Antibody Fv variants against an Enterococcus thioesterase domain-containing protein

Target, a thioesterase domain-containing protein from Enterococcus: MDLLQHLGIKILKATQDQVELTLKITEIHHQPYGYLHGGINGVLIETACSIGANSYLKDPHYAVGVDLQVSHLNKASSGTLRVIAKPNKVGQTLHFWEATILLDDQTIIATGHCTLLIK

Starting Fv, numbered sequentially along each chain: VH: EVQLVQSGAEVKKPGESLKISCKGSGYTVTSYDIGWVRQMPGKGLEWMGDILPRSEFATYSEKFKVQVTISADKSISTAYLQWSSLKASDTAMYYCARLDQASGSILIRWLAYWGQGTLVTVSS VL: DIVMTQTPLSLSVTPGQPASISCRSSQSFRYKPFGYNLHWYLQKPGQSPQLLIYKVSNRASGVPDRFSGSGSGTDFTLKISRVEAEDVGVYYCSQVLGVNITFGQGTKVEIK

Modelled complex:
Amino acid sequence: MDLLQHLGIKILKATQDQVELTLKITEIHHQPYGYLHGGINGVLIETACSIGANSYLKDPHYAVGVDLQVSHLNKASSGTLRVIAKPNKVGQTLHFWEATILLDDQTIIATGHCTLLIK
Amino acid sequence: EVQLVQSGAEVKKPGESLKISCKGSGYTVTSYDIGWVRQMPGKGLEWMGDILPRSEFATYSEKFKVQVTISADKSISTAYLQWSSLKASDTAMYYCARLDQASGSILIRWLAYWGQGTLVTVSS
Amino acid sequence: DIVMTQTPLSLSVTPGQPASISCRSSQSFRYKPFGYNLHWYLQKPGQSPQLLIYKVSNRASGVPDRFSGSGSGTDFTLKISRVEAEDVGVYYCSQVLGVNITFGQGTKVEIK
Repeated sequence: MDLLQHLGIKILKATQDQVELTLKITEIHHQPYGYLHGGINGVLIETACSIGANSYLKDPHYAVGVDLQVSHLNKASSGTLRVIAKPNKVGQTLHFWEATILLDDQTIIATGHCTLLIK
Repeated sequence: EVQLVQSGAEVKKPGESLKISCKGSGYTVTSYDIGWVRQMPGKGLEWMGDILPRSEFATYSEKFKVQVTISADKSISTAYLQWSSLKASDTAMYYCARLDQASGSILIRWLAYWGQGTLVTVSS
Repeated sequence: DIVMTQTPLSLSVTPGQPASISCRSSQSFRYKPFGYNLHWYLQKPGQSPQLLIYKVSNRASGVPDRFSGSGSGTDFTLKISRVEAEDVGVYYCSQVLGVNITFGQGTKVEIK
């Protein structure tokens, strides 16, 4: 069982210009005080950006994350998360992707960006 | 041994409600999506949607999202497919199946284990 | 919307002879390093579908080695090296893109 399956992450959309993931918050996602663990935002953003970057590549090439920045904007304890990732720059050596996480398609709870190295 | 056991055949009239079940055993049921597939008489397979029992979070194909409700009761390892008002066009065989996935990828999934099917007949 | 097109839709085979079923997708999506999300199922008469081949070419548990899958891009093939009476039924290919699973129309295989 991989990490993403354990967390219950589902893919809504995966194209070169946009990746969307979804996750229903349950007790397994909580930090000790009952709020969504901030690390979950990191997993969501990096995963969405990585899927997007790798969609540009043919064998044997792949993208690896080399920088991840996350701003945690609002608390969450329940509801459904939606991650929307888009490319900022698609280069031969580097990809720059950005993402936003929405709670119940209303509140932005996190933003971030990911730099990926093409190997 | 992985098993998916579905509830028995149903004969219903248009406008009636119905909830059919799929009980999983022989694996960690809460950790795998359970999907639903329709097969109309003499026709092929149609994807309806799935549910992750741990979160009770369902997703639907566009065709079915307003026609049925997919739910689960994780405490008894059971997924459900439900109609609030059946139509004659709902007459079909309904299968549940466990979705397996490739190691390290939520993108690559297949219907590894199938239930025996539930025949639903809706006629006036 | 993804369309999965199988050919032929019906196939009548002399026992012991090979059979080949083609599956074409209107679109494919290959995720690194995972490969293609292309699978094959067999529905024998009066039975539930069963997984036959997953990820293009991997046989499911208990599937005889006379079954093989191949292909890439949008074009995929299931081959049966020597058809046996127990191989009769309807063969479906499928592809998964996000939350959607799309099946081909099915190929009915019969013994003549």

Nothing was assayed; all structures and effects on binding are model predictions.

1. Heavy S31I/G104Y was predicted to underperform the starting design, the initial running best. Heavy S31 had rested against target M1, and the backbone of heavy G104 had hydrogen-bonded to target D2. The variant could not be placed reliably, so neither mutation could be blamed individually.

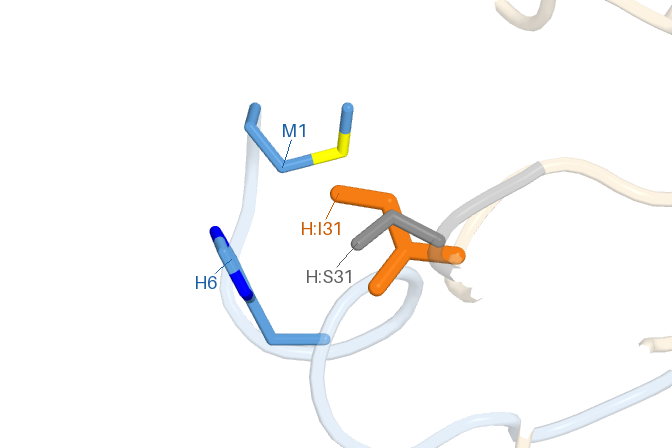
Heavy S31I beside target M1 and H6, with the old side chain gray, the new one orange and target residues blue. Dashes in these pictures mark polar contacts in a single prediction; some don't hold up in repeat predictions, and the text doesn't count them.

2. Variant heavy A58S/S103H was modelled as affinity-preserving and was not kept. Before and after, heavy position 58 in CDR-H2 only grazed target K10, and heavy position 103 in CDR-H3 only grazed target D2. Both probably lay too far toward the rim for these changes to matter.

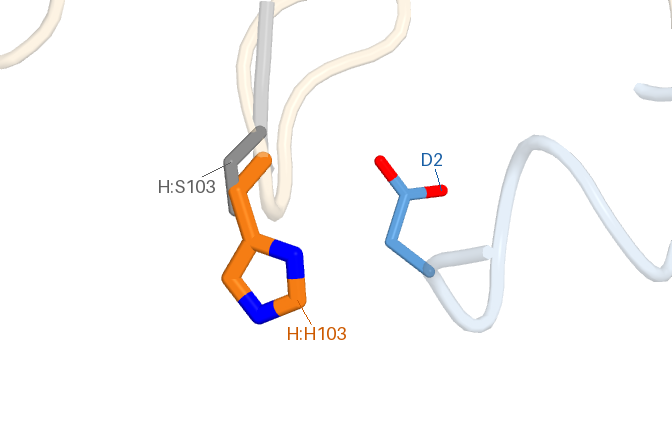
Heavy S103H beside target D2.

3. For heavy F57W/Q101T, the prediction was a large setback. Heavy F57 had lain against target K10, T22, K24 and T80, with a backbone hydrogen bond to K10, while heavy Q101 had contacted target Q5. No dependable pose emerged. Tryptophan may have been too bulky or threonine too short, but the pair left that unresolved.

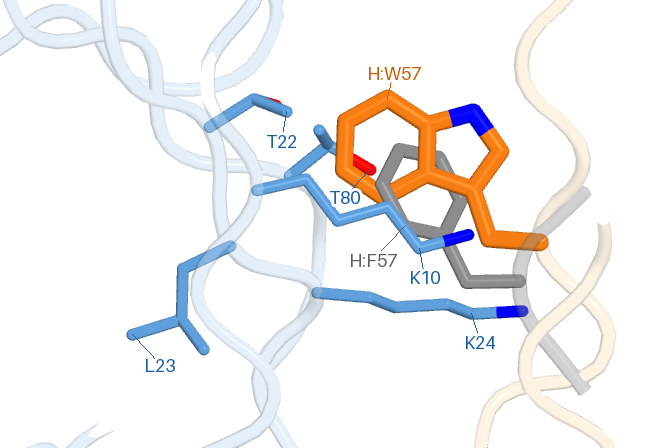
Heavy F57W among target K10, T22, L23, K24 and T80.

4. Against the running best, heavy S105I/light F29I was predicted to fall far short. Heavy S105 had merely brushed target D2, and light F29 had made no consistent target contact. Those contacts did not explain the drop, and the variant's placement was uncertain. Crowding or altered loop shape remained possibilities.

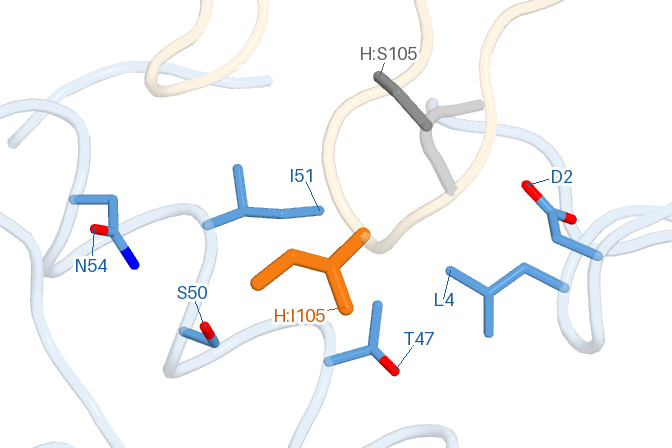
Heavy S105I laid onto the earlier design's pose, near target D2, L4, T47, S50, I51 and N54.

5. Variant heavy S31Y/F57Y was modelled as affinity-enhancing and became the running best. Heavy Y31 in CDR-H1 reached target H6 as well as M1. Heavy Y57 kept the phenylalanine's contacts and added a hydrogen bond to target T22, while light Y31 lost contact with target A14. A larger packing surface and a more polar ring could each have helped.

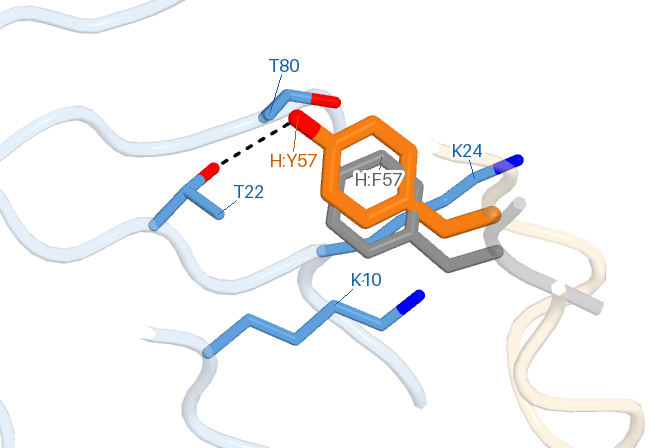
Heavy F57Y among target K10, T22, K24 and T80.

6. For heavy Y31L/G104R, the computed result was a setback. Heavy L31 retained target M1 and gained a backbone hydrogen bond to Q5, but lost H6. Heavy R104 gave up glycine's backbone bond to target D2 and hardly met that residue, despite its opposite charge. Placing arginine near an acid did not guarantee a salt bridge.

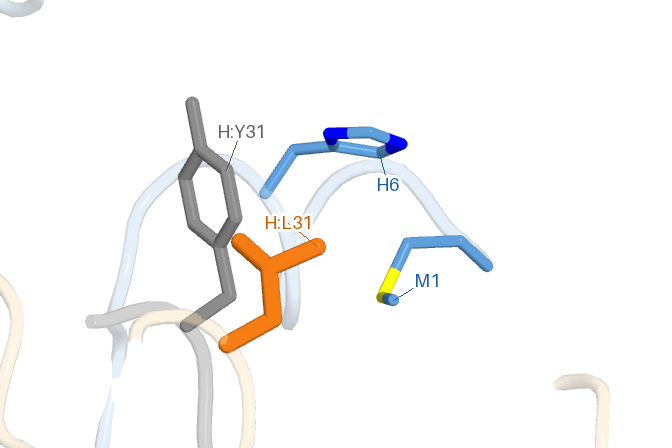
Heavy Y31L beside target M1 and H6.

7. Heavy Y31F was predicted to match the running best, and tyrosine stayed. Phenylalanine still lay against target M1 but no longer reached H6. This suggested that the hydroxyl and the H6 contact contributed little.

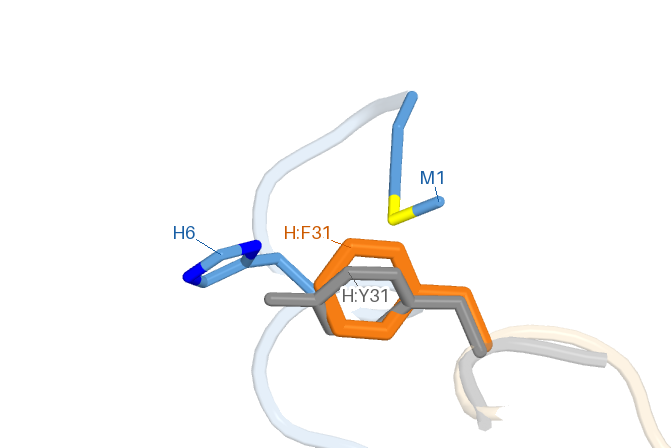
Heavy Y31F beside target M1 and H6.

8. Variant heavy Q101Y was modelled as affinity-preserving and was set aside. Tyrosine at this CDR-H3 position contacted target Q5, just as glutamine had. Elsewhere, heavy I106 picked up target K10, and light V99 lost its backbone hydrogen bond with target I11. The ring itself found no new partner.

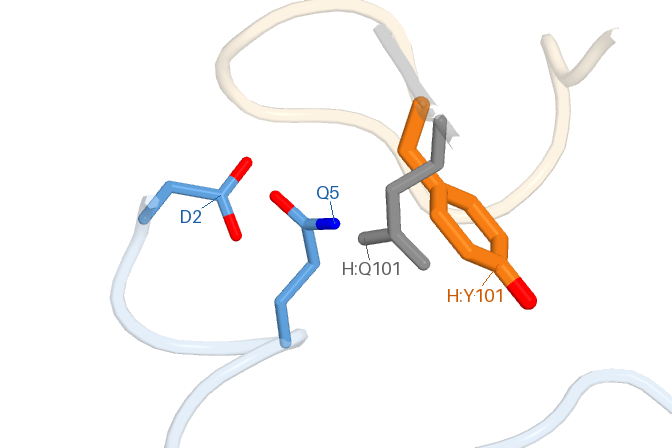
Heavy Q101Y beside target D2 and Q5.

9. For heavy Q101R/light R30Y, the prediction was an improvement, and both mutations were carried forward. Heavy R101 formed a salt bridge with target D2 and packed against L4 as well as Q5. Light Y30 surrendered arginine's salt bridge to target D59 and scarcely touched it. Heavy I106 gained target L21, while light V99 lost its backbone bond with target I11. A long, positive side chain reaching target D2 was a plausible source of the gain, though neither mutation was tested alone.

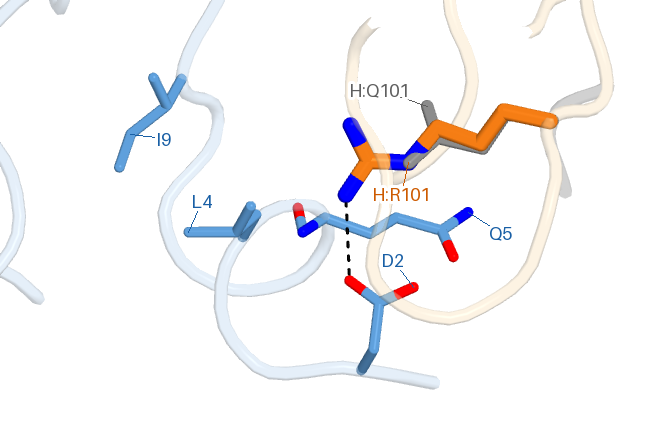
Heavy Q101R among target D2, L4, Q5 and I9.

10. Heavy D33K was predicted to underperform the running best by a wide margin. The aspartate in CDR-H1 had formed a salt bridge with target K10, and the variant had no trustworthy pose. The likely cause was charge reversal, which would turn an attraction into repulsion between two lysines.

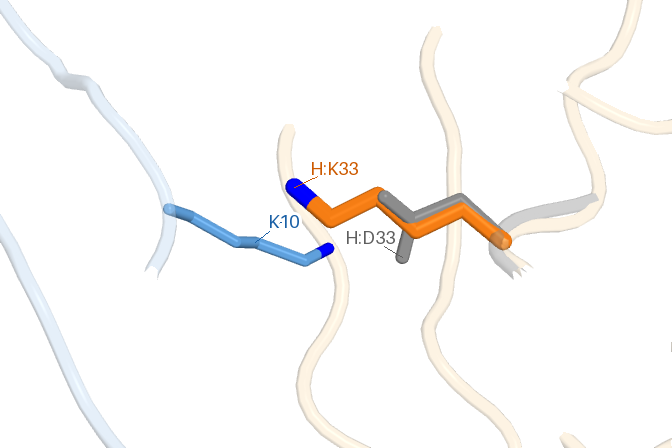
Heavy D33K laid onto the earlier design's pose, beside target K10.

11. Variant light K32R/V99I was modelled as affinity-preserving and was not adopted. Light R32 in CDR-L1 kept the salt bridge to target D59, trading packing against N54, L57, K58 and H61 for contact with Y62 and a hydrogen bond to the H61 backbone. Light I99 sat against target L12 as valine had. Conserving charge at one site and hydrophobicity at the other apparently sufficed.

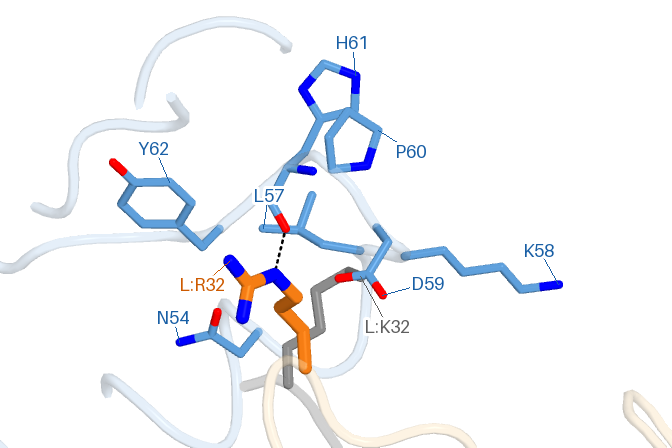
Light K32R near target N54, L57, K58, D59, H61 and Y62.

12. For heavy Y31F/L107V, the computed change was neutral, and the running best stood. Either ring at heavy position 31 contacted target M1, and the shorter heavy V107 still reached target I11 and I51. Heavy L52 gained target K10, while heavy Y57 lost its hydrogen bonds to target K10 and T22 and its packing against K24. Those losses carried no evident net cost.

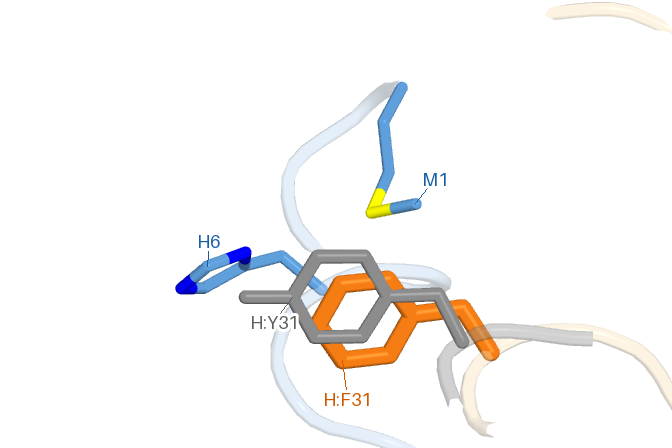
Heavy Y31F with target M1 and H6.

13. Against the running best, heavy D50Q/light V99Y was predicted to do far worse. Heavy D50 had formed a salt bridge with target K10, and light V99 in CDR-L3 had rested on target L12. The model could not settle on a pose. Removing the charge, forcing a large ring into valine's space, or both could have been responsible.

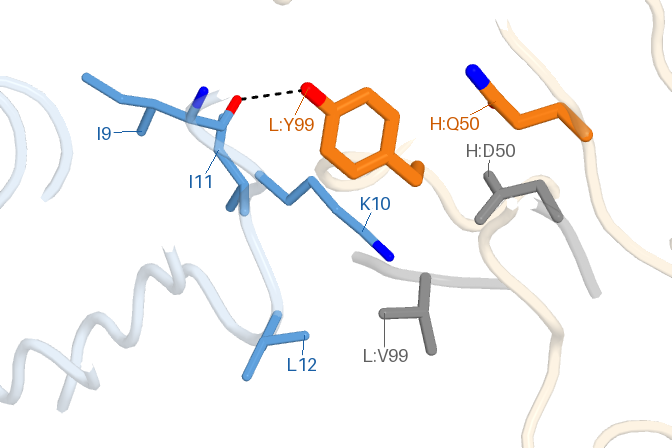
Light V99Y and heavy D50Q beside target I9, K10, I11 and L12.

14. Variant heavy L52D/S103K was modelled as affinity-preserving and was left behind. Heavy L52 had touched target G8, whereas D52 formed a salt bridge with target K10. However, heavy D50 lost its own bridge to that lysine, and heavy Y57 lost both its backbone bond and its packing there. The new acid seemed to replace existing partners rather than add to them. Heavy K103, like serine, only skimmed target D2.

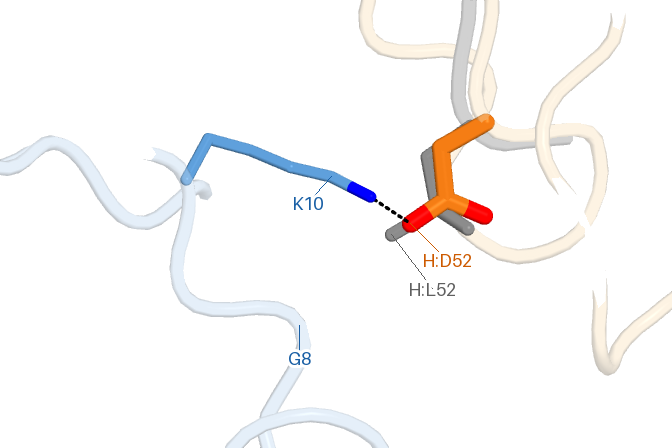
Heavy L52D beside target G8 and K10.

15. For heavy G104L, the prediction was a setback. Leucine kept the backbone hydrogen bond to target D2 and added packing against it, and light K32 gained a bond to the target H61 backbone, so the contacts did not account for the decline. All three variants replacing this glycine had fared worse, suggesting that CDR-H3 needed its small size or backbone freedom.

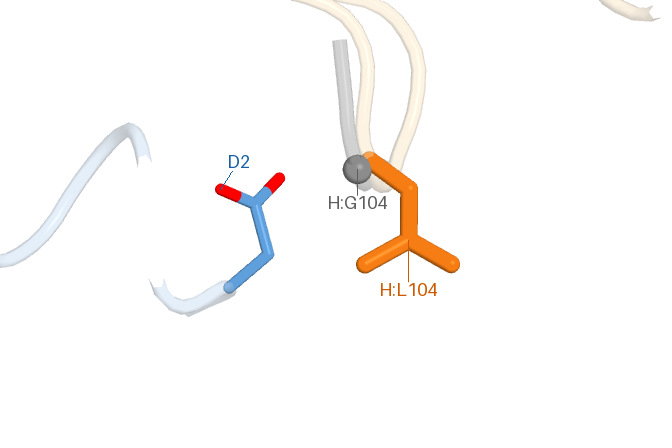
Heavy G104L beside target D2.

16. Heavy Y57H was predicted to outperform the running best and replaced it. Histidine kept the backbone bond to target K10 and the packing against K10, T22 and K24, exchanged T80 for L23, and lost the hydrogen bond to T22. Heavy T59 gained contact with target K10, heavy R101 a hydrogen bond to target Q5, and light V99 a backbone bond with target L12. Meanwhile, heavy D33 lost its salt bridge to target K10, and heavy S55 its packing against target K24. The smaller polar ring may have let the surrounding interface settle more favorably.

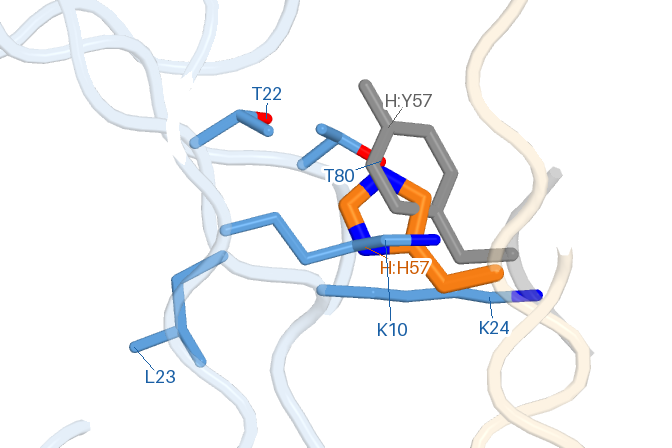
Heavy Y57H among target K10, T22, L23, K24 and T80.

17. Variant heavy S105G/L107Y was modelled as affinity-preserving and was not retained. Heavy G105 made a backbone hydrogen bond to target D2, which serine had only brushed, and heavy Y107 added target L4 to I11 and I51. Light Y31 and V99 also gained contacts with target I11. These gains were apparently offset: heavy R101 lost its salt bridge to target D2, heavy S55 its backbone bond to target K24, and heavy I106 its contact with target I51.

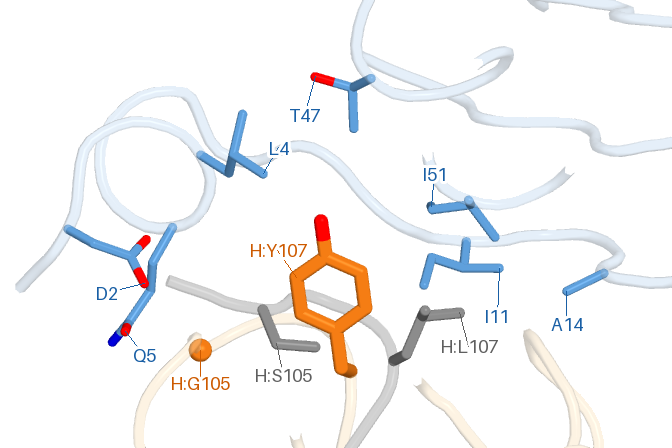
Heavy L107Y and S105G near target D2, L4, I11 and I51.

The best design overall carried heavy S31Y/F57H/Q101R and light R30Y. It was predicted to be far better than the start, and its interface was modelled with confidence.

Final sequence: VH: EVQLVQSGAEVKKPGESLKISCKGSGYTVTYYDIGWVRQMPGKGLEWMGDILPRSEHATYSEKFKVQVTISADKSISTAYLQWSSLKASDTAMYYCARLDRASGSILIRWLAYWGQGTLVTVSS VL: DIVMTQTPLSLSVTPGQPASISCRSSQSFYYKPFGYNLHWYLQKPGQSPQLLIYKVSNRASGVPDRFSGSGSGTDFTLKISRVEAEDVGVYYCSQVLGVNITFGQGTKVEIK

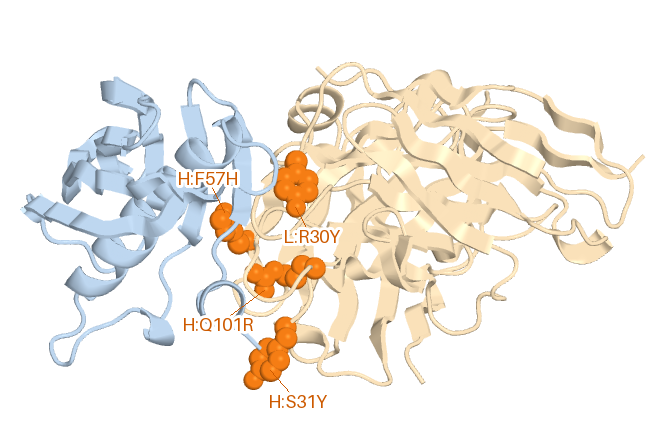
The whole final complex, with the target pale blue, the binder pale orange and side chains that differ from the start as orange spheres.

The predictions favored an acidic partner for target K10, supplied in the final model by heavy D50. Beside it, they preferred a compact polar ring at heavy position 57, where histidine beat tyrosine. Backbone hydrogen bonds from heavy S55, heavy H57 and light V99 tied the binder to the target's strands at K24, K10 and L12, respectively.

Around the target's N-terminus, the favored design had arginine at heavy 101 for target D2 and Q5, glycine at heavy 104, and an aromatic ring at heavy 31 against target M1. Heavy I106 and L107 covered the hydrophobic patch of target L4, I9, I11 and I51, with valine or tyrosine tolerated at heavy 107 in paired mutations. On the light chain, lysine or arginine at 32 suited target D59, and valine or isoleucine at 99 suited target L12.

The predictions argued most clearly against lysine at heavy 33 and a bulky replacement for heavy G104. Heavy F57W/Q101T, heavy S105I/light F29I and heavy D50Q/light V99Y were also strongly disfavored, although each was tested only as a pair.